# Redesigning a minibinder for a bacterial VOC family protein

The target was a bacterial VOC family protein: MKPGVTGIGGVFFKSDDPIKLTEWYKKHLNFKLDEQGYMNFSWRESDNPEMKGLTVWSPFPKDTEYFNPGGNSYMINYRVHELDKLLKQLREAGVEVDEKVEEYDYGKFAWIMDPEGNRVELWEPSDDANELFGAG

The starting minibinder was: SSFFPHLGMRFIAAVILYPRLKREIREVSDDLDDDDDDDDDDDRAALIERLERLQRFAESLEAEMEAMLQ

A model of the two together, with the target as the first chain:
């Protein structure tokens, strides 16, 4: 499979009051929060149904620096396949790729800027993390 | 309840995965305790290896979450 996006890993946006906003969604749109208070969605790839995915929905405090240097009030995390190869391709194409690459036992993270000044987060979950995404 | 420091997706992922991992550890441990008479040696060895891998992963998540709150 070619390097690239396999799904949305996270939808993040700035909020004046993340707790109250989350409660509004719980009350009015029946969001089912997990034990830690986060909204997440379990899914499967349509072309590869054995591959489980997880999408996190989360407001952030509006003074967060996590979206910097992006100029907008949101940031999308894309789940990716073959992150290292993807980053190589992006650098060769002249895409602005943050020097920071973070690796944890649950996955590898990188950041890029799109042409409209949005910071974009790229996440390749580890195999150990993938085993936990869906109870199935 | 709501837990927010929003340290980003890497913290959120650890926090979401940790209780799932603890449940999986409990389930595998229970399976090892319950299957004495029906165990294939290879199946039991695989479960033990899985349990040890899961426990190391849990220790890593605990360390990462603790470090991120510093």
């Amino acid at each position: 499979m070619k390097p690239g996006v396999t799904g949305i890993g996270g939808v993040f946006f700035k909020s004046d009051d993340p707790i109250k906003l989350t409660e509004w969604y719980k009350k009015h749109l029946n969001f089912k929060l997990d034990e830690q208070g986060y909204m997440n969605f379990s899914w499967r790839e349509s072309d590869n149904p054995e591959m489980k995915g997880l999408t996190v929905w989360s407001p952030f405090p509006k003074d967060t620096e996590y979206f910097n240097p992006g100029g907008n009030s949101y940031m999308i995390n894309y789940r990716v396949h073959e992150l290292d190869k993807l980053l190589k391709q992006l650098r060769e194409a002249g895409v602005e790729v943050d020097e920071k690459v973070e690796e944890y036992d649950y996955g590898k993270f990188a950041w890029i800027m799109d042409p409209e000044g949005n910071r974009v987060e790229l996440w390749e979950p580890s195999d150990d993390a993938n085993e936990l995404f869906g109870a199935g | 309840s709501s837990f927010f420091p929003h340290l980003g997706m890497r913290f959120i992922a650890a926090v979401i995965l940790y209780p799932r991992l603890k449940r999986e550890i409990r389930e595998v441990s229970d399976d090892l305790d319950d299957d004495d008479d029906d165990d294939d040696d290879d199946d039991r060895a695989a479960l033990i290896e899985r349990l040890e891998r899961l426990q190391r992963f849990a220790e890593s998540l605990e360390a990462e979450m603790e470090a991120m709150l510093q």

Every structure and binding outcome described here came from computation rather than experiment.

## The first helix and its leading loop

With F3E, I12E and R50A, the binder in the first trial ranked below the incumbent, the starting design, in predicted binding. In the first helix, I12 had rested against target Y38, V56 and F60. Loop residue F3 had grazed target Y38, and R50, in the second helix, had formed a salt bridge with target E131. The variant could not be placed reliably. Burying a charge at position 12 was a plausible cause, though not an isolated one.

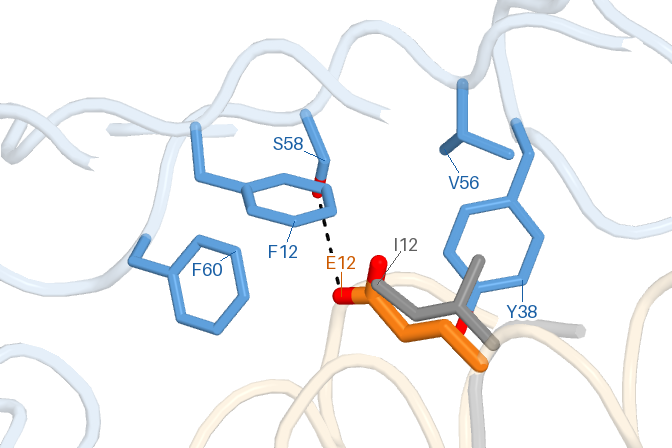
I12E beside target Y38, V56 and F60, with the old side chain gray, the new one orange and target residues blue. Throughout, dashed lines are the polar contacts of just the one model drawn; a bond that most other predictions lack is treated as absent in the text.

H6E, I16P and E66R yielded a binder predicted to grip far less firmly than the incumbent. Binder I16 had lain against target Y38 and V56, whereas H6 made only glancing contacts and E66 no steady ones. No dependable pose emerged. Proline lacks a backbone amide hydrogen, so in mid-helix it may have distorted the binding face.

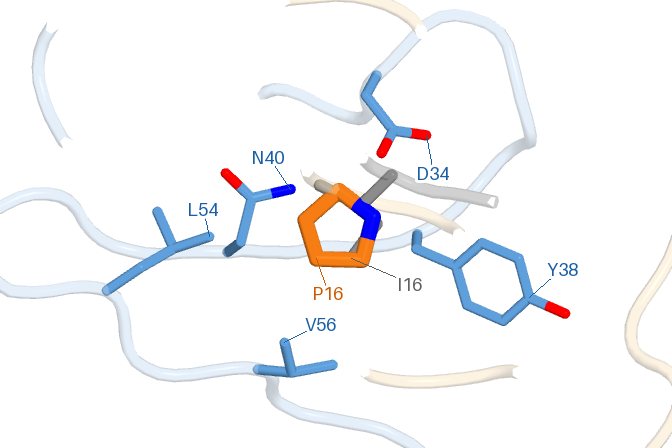
I16P with target Y38, N40, L54 and V56.

The H6M variant's engagement with the target likely remained steady. The loop histidine had brushed target F60 and T64, and methionine brushed target Y66 instead, apparently an even exchange of marginal contacts.

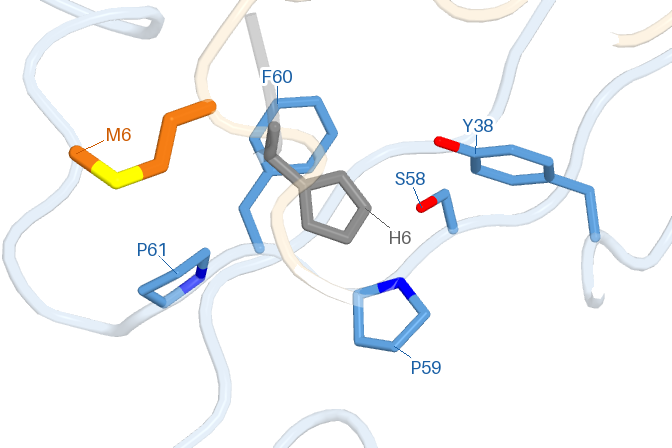
H6M with target P59, F60 and P61.

With G8W introduced just before the first helix, predicted affinity fell. Glycine had skimmed target F60 and Y66. Tryptophan settled against that F60, and binder L17 reached target Y106, but binder M9 lost target V56 and its backbone hydrogen bond to target Y66. The bulky ring may have displaced its neighbor.

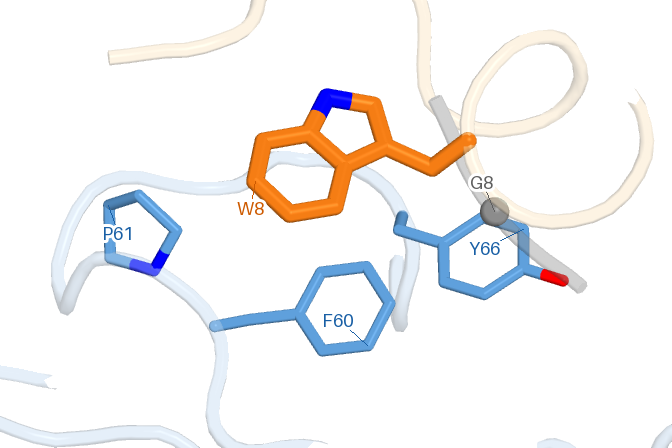
G8W with target F60, P61 and Y66.

For M9E, the computed result was a loss of binding relative to the incumbent. Methionine, at the start of the first helix, had nestled among target F12, V56, F109 and W123. The variant had no reliable placement, probably because this hydrophobic pocket offered little compensation for stripping water from a carboxylate.

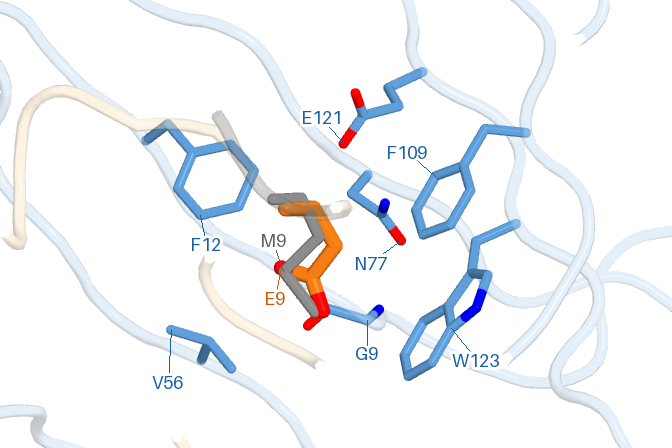
M9E with target F12, V56, F109 and W123.

With H6W, R10H and I16L, the design likely ranked below the incumbent as a binder. First-helix R10 had formed a salt bridge with target E102 and lain along target Y104, Y106 and F109. Histidine has less reach, tryptophan enlarged the loop, and leucine altered the branching beside target Y38. The pose was too uncertain to show which mattered.

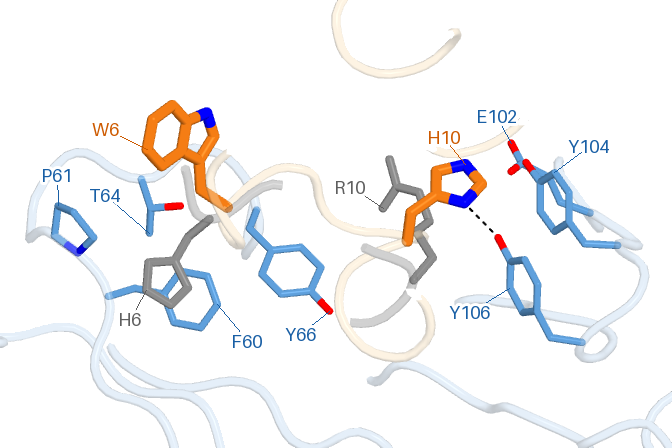
R10H and H6W with target F60, Y66, E102, Y104 and Y106.

F4L, V15H and I16N yielded a weaker predicted grip than the incumbent's. All three original residues had met target Y38, loop residue F4 only faintly, while V15 also touched target Q36 and I16 target V56. The variant's position was unresolved, but polar asparagine may have suited the hydrophobic contact poorly.

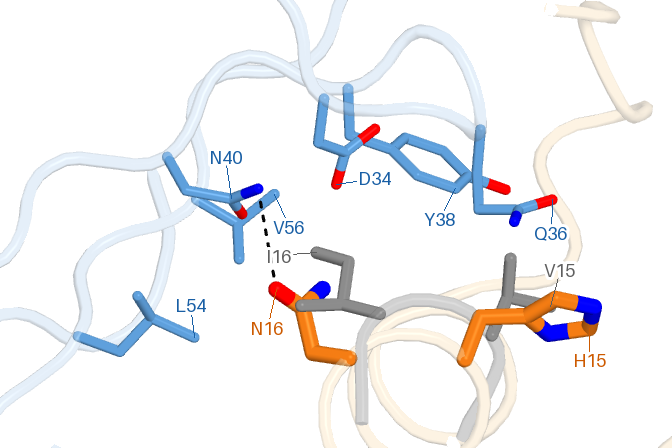
I16N and V15H with target Q36, Y38, N40 and V56.

## The binding faces of the two helices

The L21Y, S60N and L61I variant's engagement likely faded. First-helix L21 had leaned on target L132. In the second helix, S60 had hydrogen-bonded to target D105 and L61 had met target Y106. Without a trustworthy pose, crowding by tyrosine could not be distinguished from disruption of those second-helix contacts.

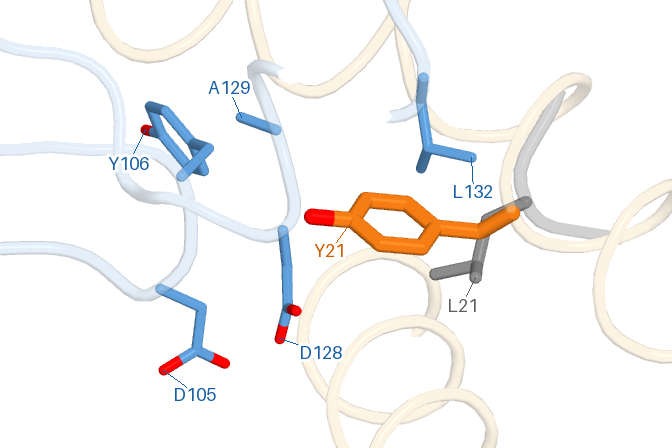
L21Y with target D128, A129 and L132.

With S1Y, I12T and R23N introduced, modelled affinity fell. Binder S1 and R23 had been peripheral, whereas I12 had occupied the patch formed by target Y38, V56 and F60. No clear binding mode emerged. As with I12E, added polarity at position 12 was a reasonable but unproven explanation.

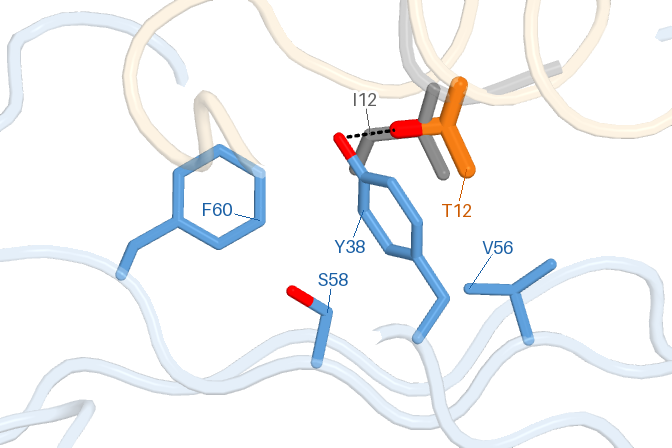
I12T with target Y38, V56, S58 and F60.

For R10P, V15E and I16V, the computed result was a large gain in binding, and this design became the incumbent. Binder P10 gave up the salt bridge to target E102 but kept contact with target Y104 and F109 and the backbone hydrogen bond to Y106. The mutation also removed a positive charge near target K100, and proline is generally well tolerated in a helix's first turn.

Binder E15 added a hydrogen bond to target Y38, while V16 kept that tyrosine and exchanged target V56 for N40. Binder M9, A13 and P19 gained contacts with target E121, W123 and E35, respectively. The helix seemed better seated, although no single mutation could be credited.

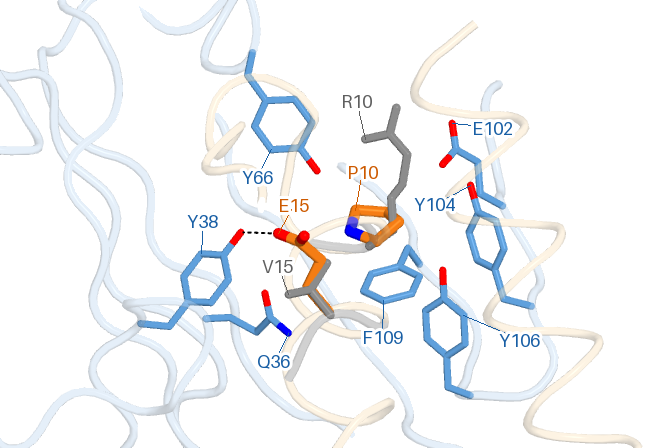
R10P and V15E with target Y38, E102, Y104, Y106 and F109.

With L17P, R20K and R23H, the binder ranked far below the new incumbent in predicted binding. L17 had fitted against target A129, L132 and F133, and R20 had hydrogen-bonded to the backbone of the latter two, while R23 made only light contact. The variant could not be positioned with confidence. Proline may have bent the first helix, and lysine may not have reproduced arginine's hydrogen bonds.

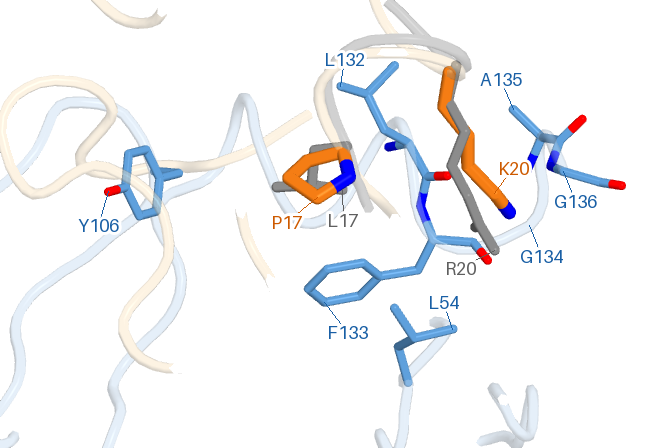
R20K and L17P, laid onto the earlier design's pose, with target L132, F133 and G136.

## The aromatic pocket and its surroundings

H6E, M9P and V16I yielded a binder expected to grip about as firmly as the incumbent, which was retained. Binder P9 kept target F12 and E121 but traded V56, F109 and W123 for F60, Y66 and M75. Position 9 lost its backbone hydrogen bond to target Y66, while binder E6 and G8 formed such bonds and I16 regained target V56. These gains may have offset the losses.

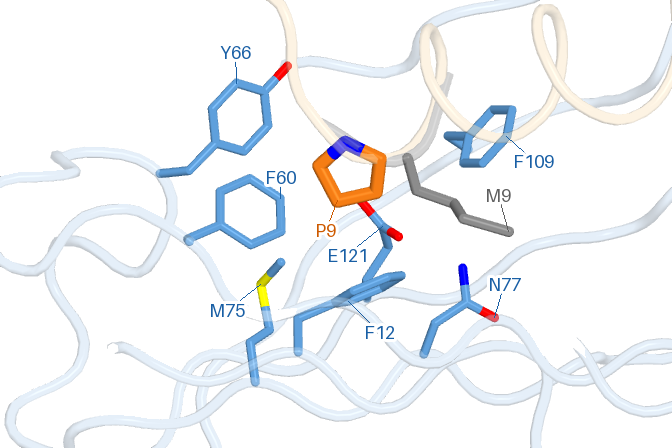
M9P with target F12, F60, Y66, M75 and E121.

The G8P variant's engagement likely weakened. Proline pressed more closely on target Y66 than glycine had, but despite some gains elsewhere, binder P5 lost target F60 and binder M9 lost target F109. Together with G8W, this suggested that the loop benefited from glycine's small size or flexibility.

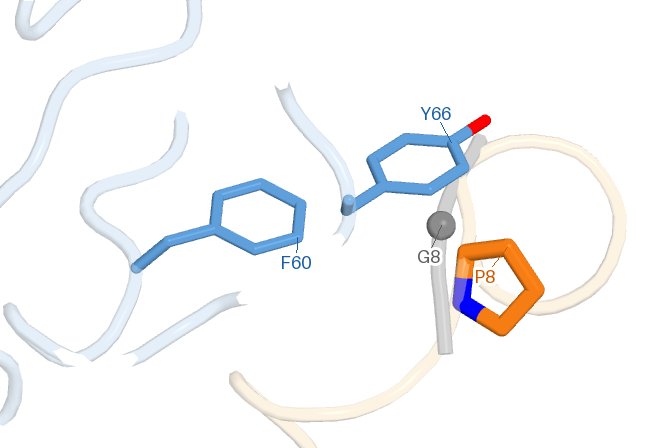
G8P with target F60 and Y66.

With P10M, F11V and R20I introduced, predicted affinity fell sharply. Binder V11 gained contacts with target F12, V56 and F60, but M10 lost target F109 and the backbone hydrogen bond to target Y106. Binder I20 still touched target L132, yet its side chain could not donate arginine's hydrogen bonds. Losses at both sites plausibly outweighed the new packing.

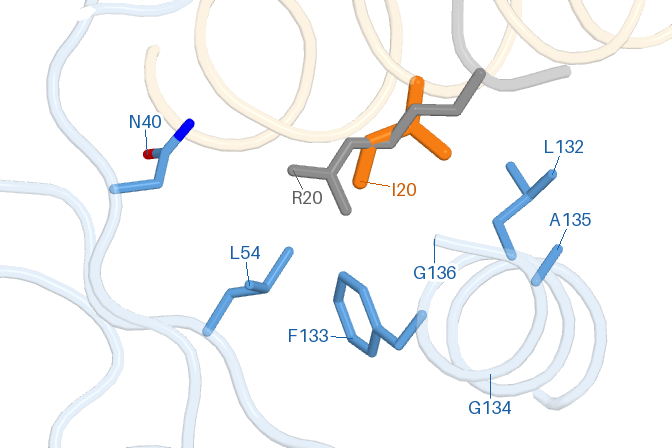
R20I with target L132, F133 and G136.

## The interface rim and the loop-helix junction

For L21A, the computed result was a gain in binding, and the mutation was carried into the incumbent. Leucine had rested on target L132, which alanine scarcely reached, and binder E64 gained a contact with target Y106. Trimming the side chain may have let the second helix settle closer, a reading compatible with the loss in the trial containing L21Y.

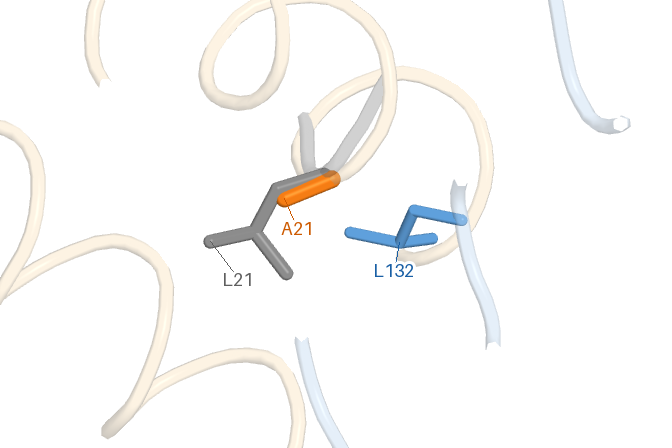
L21A with target L132.

With G8P, M9P and E24A, the design likely ranked far below the incumbent as a binder. Both prolines met target Y66, but position 9 lost target V56, F109, E121 and W123, and binder P10 and M68 lost target Y104. Binder position 24 remained only marginally in contact with target L132, so the adjacent prolines were the likelier cause.

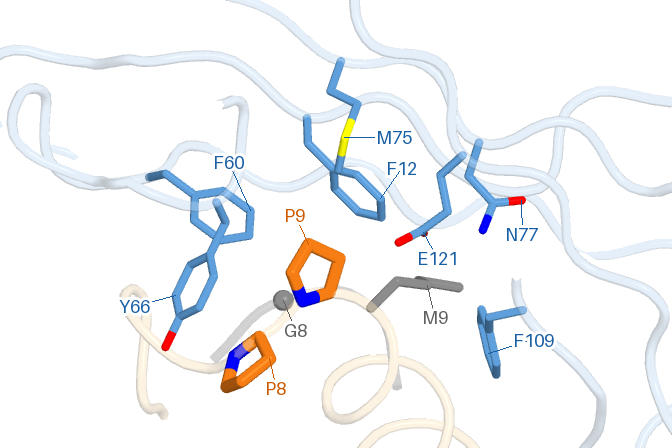
M9P and G8P with target F12, F60, Y66 and F109.

S2Y yielded a binder predicted to hold the target about as firmly as the incumbent, and it was not kept. Near the binder's N-terminus, serine had grazed target Q36, whereas tyrosine grazed target I19 and S58. Binder P5 and H6 lost target F60 and P61, apparently at little cost.

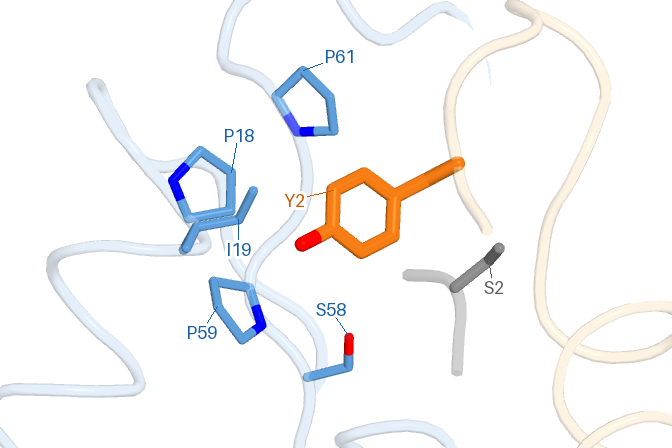
S2Y, with the old binder laid onto the new pose, near target I19, S58 and P61.

The M9P variant's engagement likely faded greatly. Proline retained target F12 and E121 and met F60 and Y66, but lost target V56, F109 and W123 and the backbone hydrogen bond to Y66. It probably could not fill the pocket as methionine did. The earlier parity with M9P may thus have depended on H6E, V16I or the leucine then at position 21.

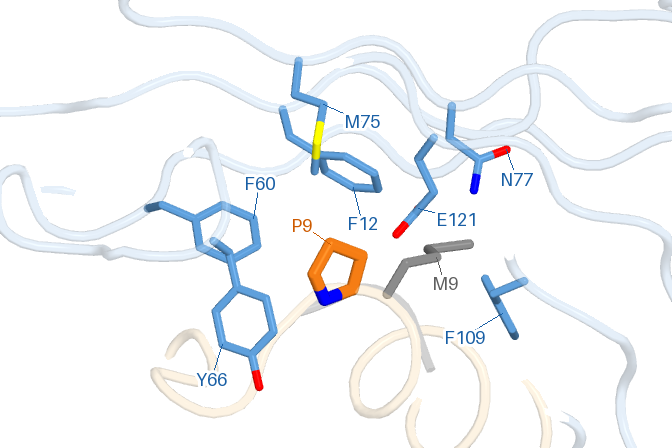
M9P with target F12, F60, Y66, F109 and E121.

With E27R introduced, predicted affinity held steady, and the incumbent stayed. Neither side chain at this first-helix position contacted the target consistently, which probably explained why reversing the charge mattered little.

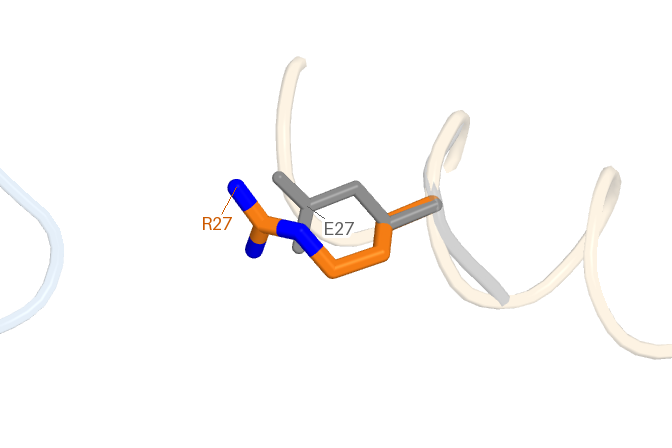
E27R, with no target residue close enough to be drawn.

## The whole interface

The best design carried R10P, V15E, I16V and L21A, had a confidently modelled interface, and ranked far above the start in predicted binding: SSFFPHLGMPFIAAEVLYPRAKREIREVSDDLDDDDDDDDDDDRAALIERLERLQRFAESLEAEMEAMLQ

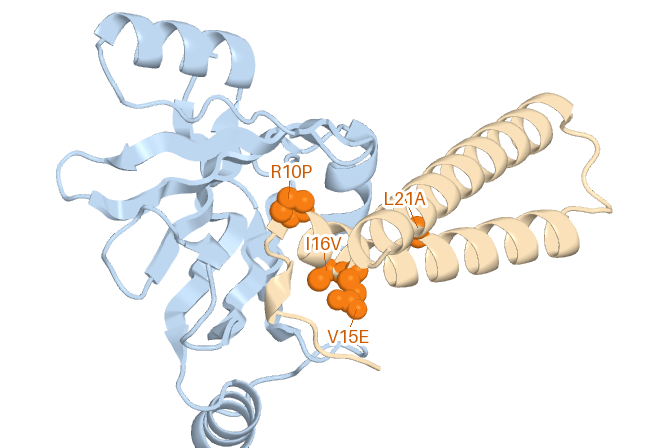
The final complex, with the target pale blue, the binder pale orange and side chains that differ from the start as orange spheres.

The predictions favored a hydrophobic binding face on the first helix. This meant a long, flexible M9 in the pocket of target F12, V56, F109 and W123, a nonpolar I12 against target Y38, V56 and F60, a beta-branched residue at 16 beside target Y38, and L17 against target A129 and F133. They also favored glycine at binder position 8 and a small side chain at 21. Single mutations supported the choices at 8, 9 and 21, whereas the others, like proline at 10, rested on combined changes.

Polar contacts bordered the favored face, with binder E15 bonding to target Y38 and binder R20 to the backbone of target L132 and F133. In the second helix, R53 paired with target D128, S60 bonded to target D105, and hydrophobic F57 and L61 covered target Y106, although none was tested alone.

The predictions argued against glutamate at 9, proline there without compensating changes, and a bulky or rigid residue at 8. More tentatively, they disfavored polar residues at 12 and 16, proline at 16 or 17, extra bulk at 21, and replacing the arginine at 20.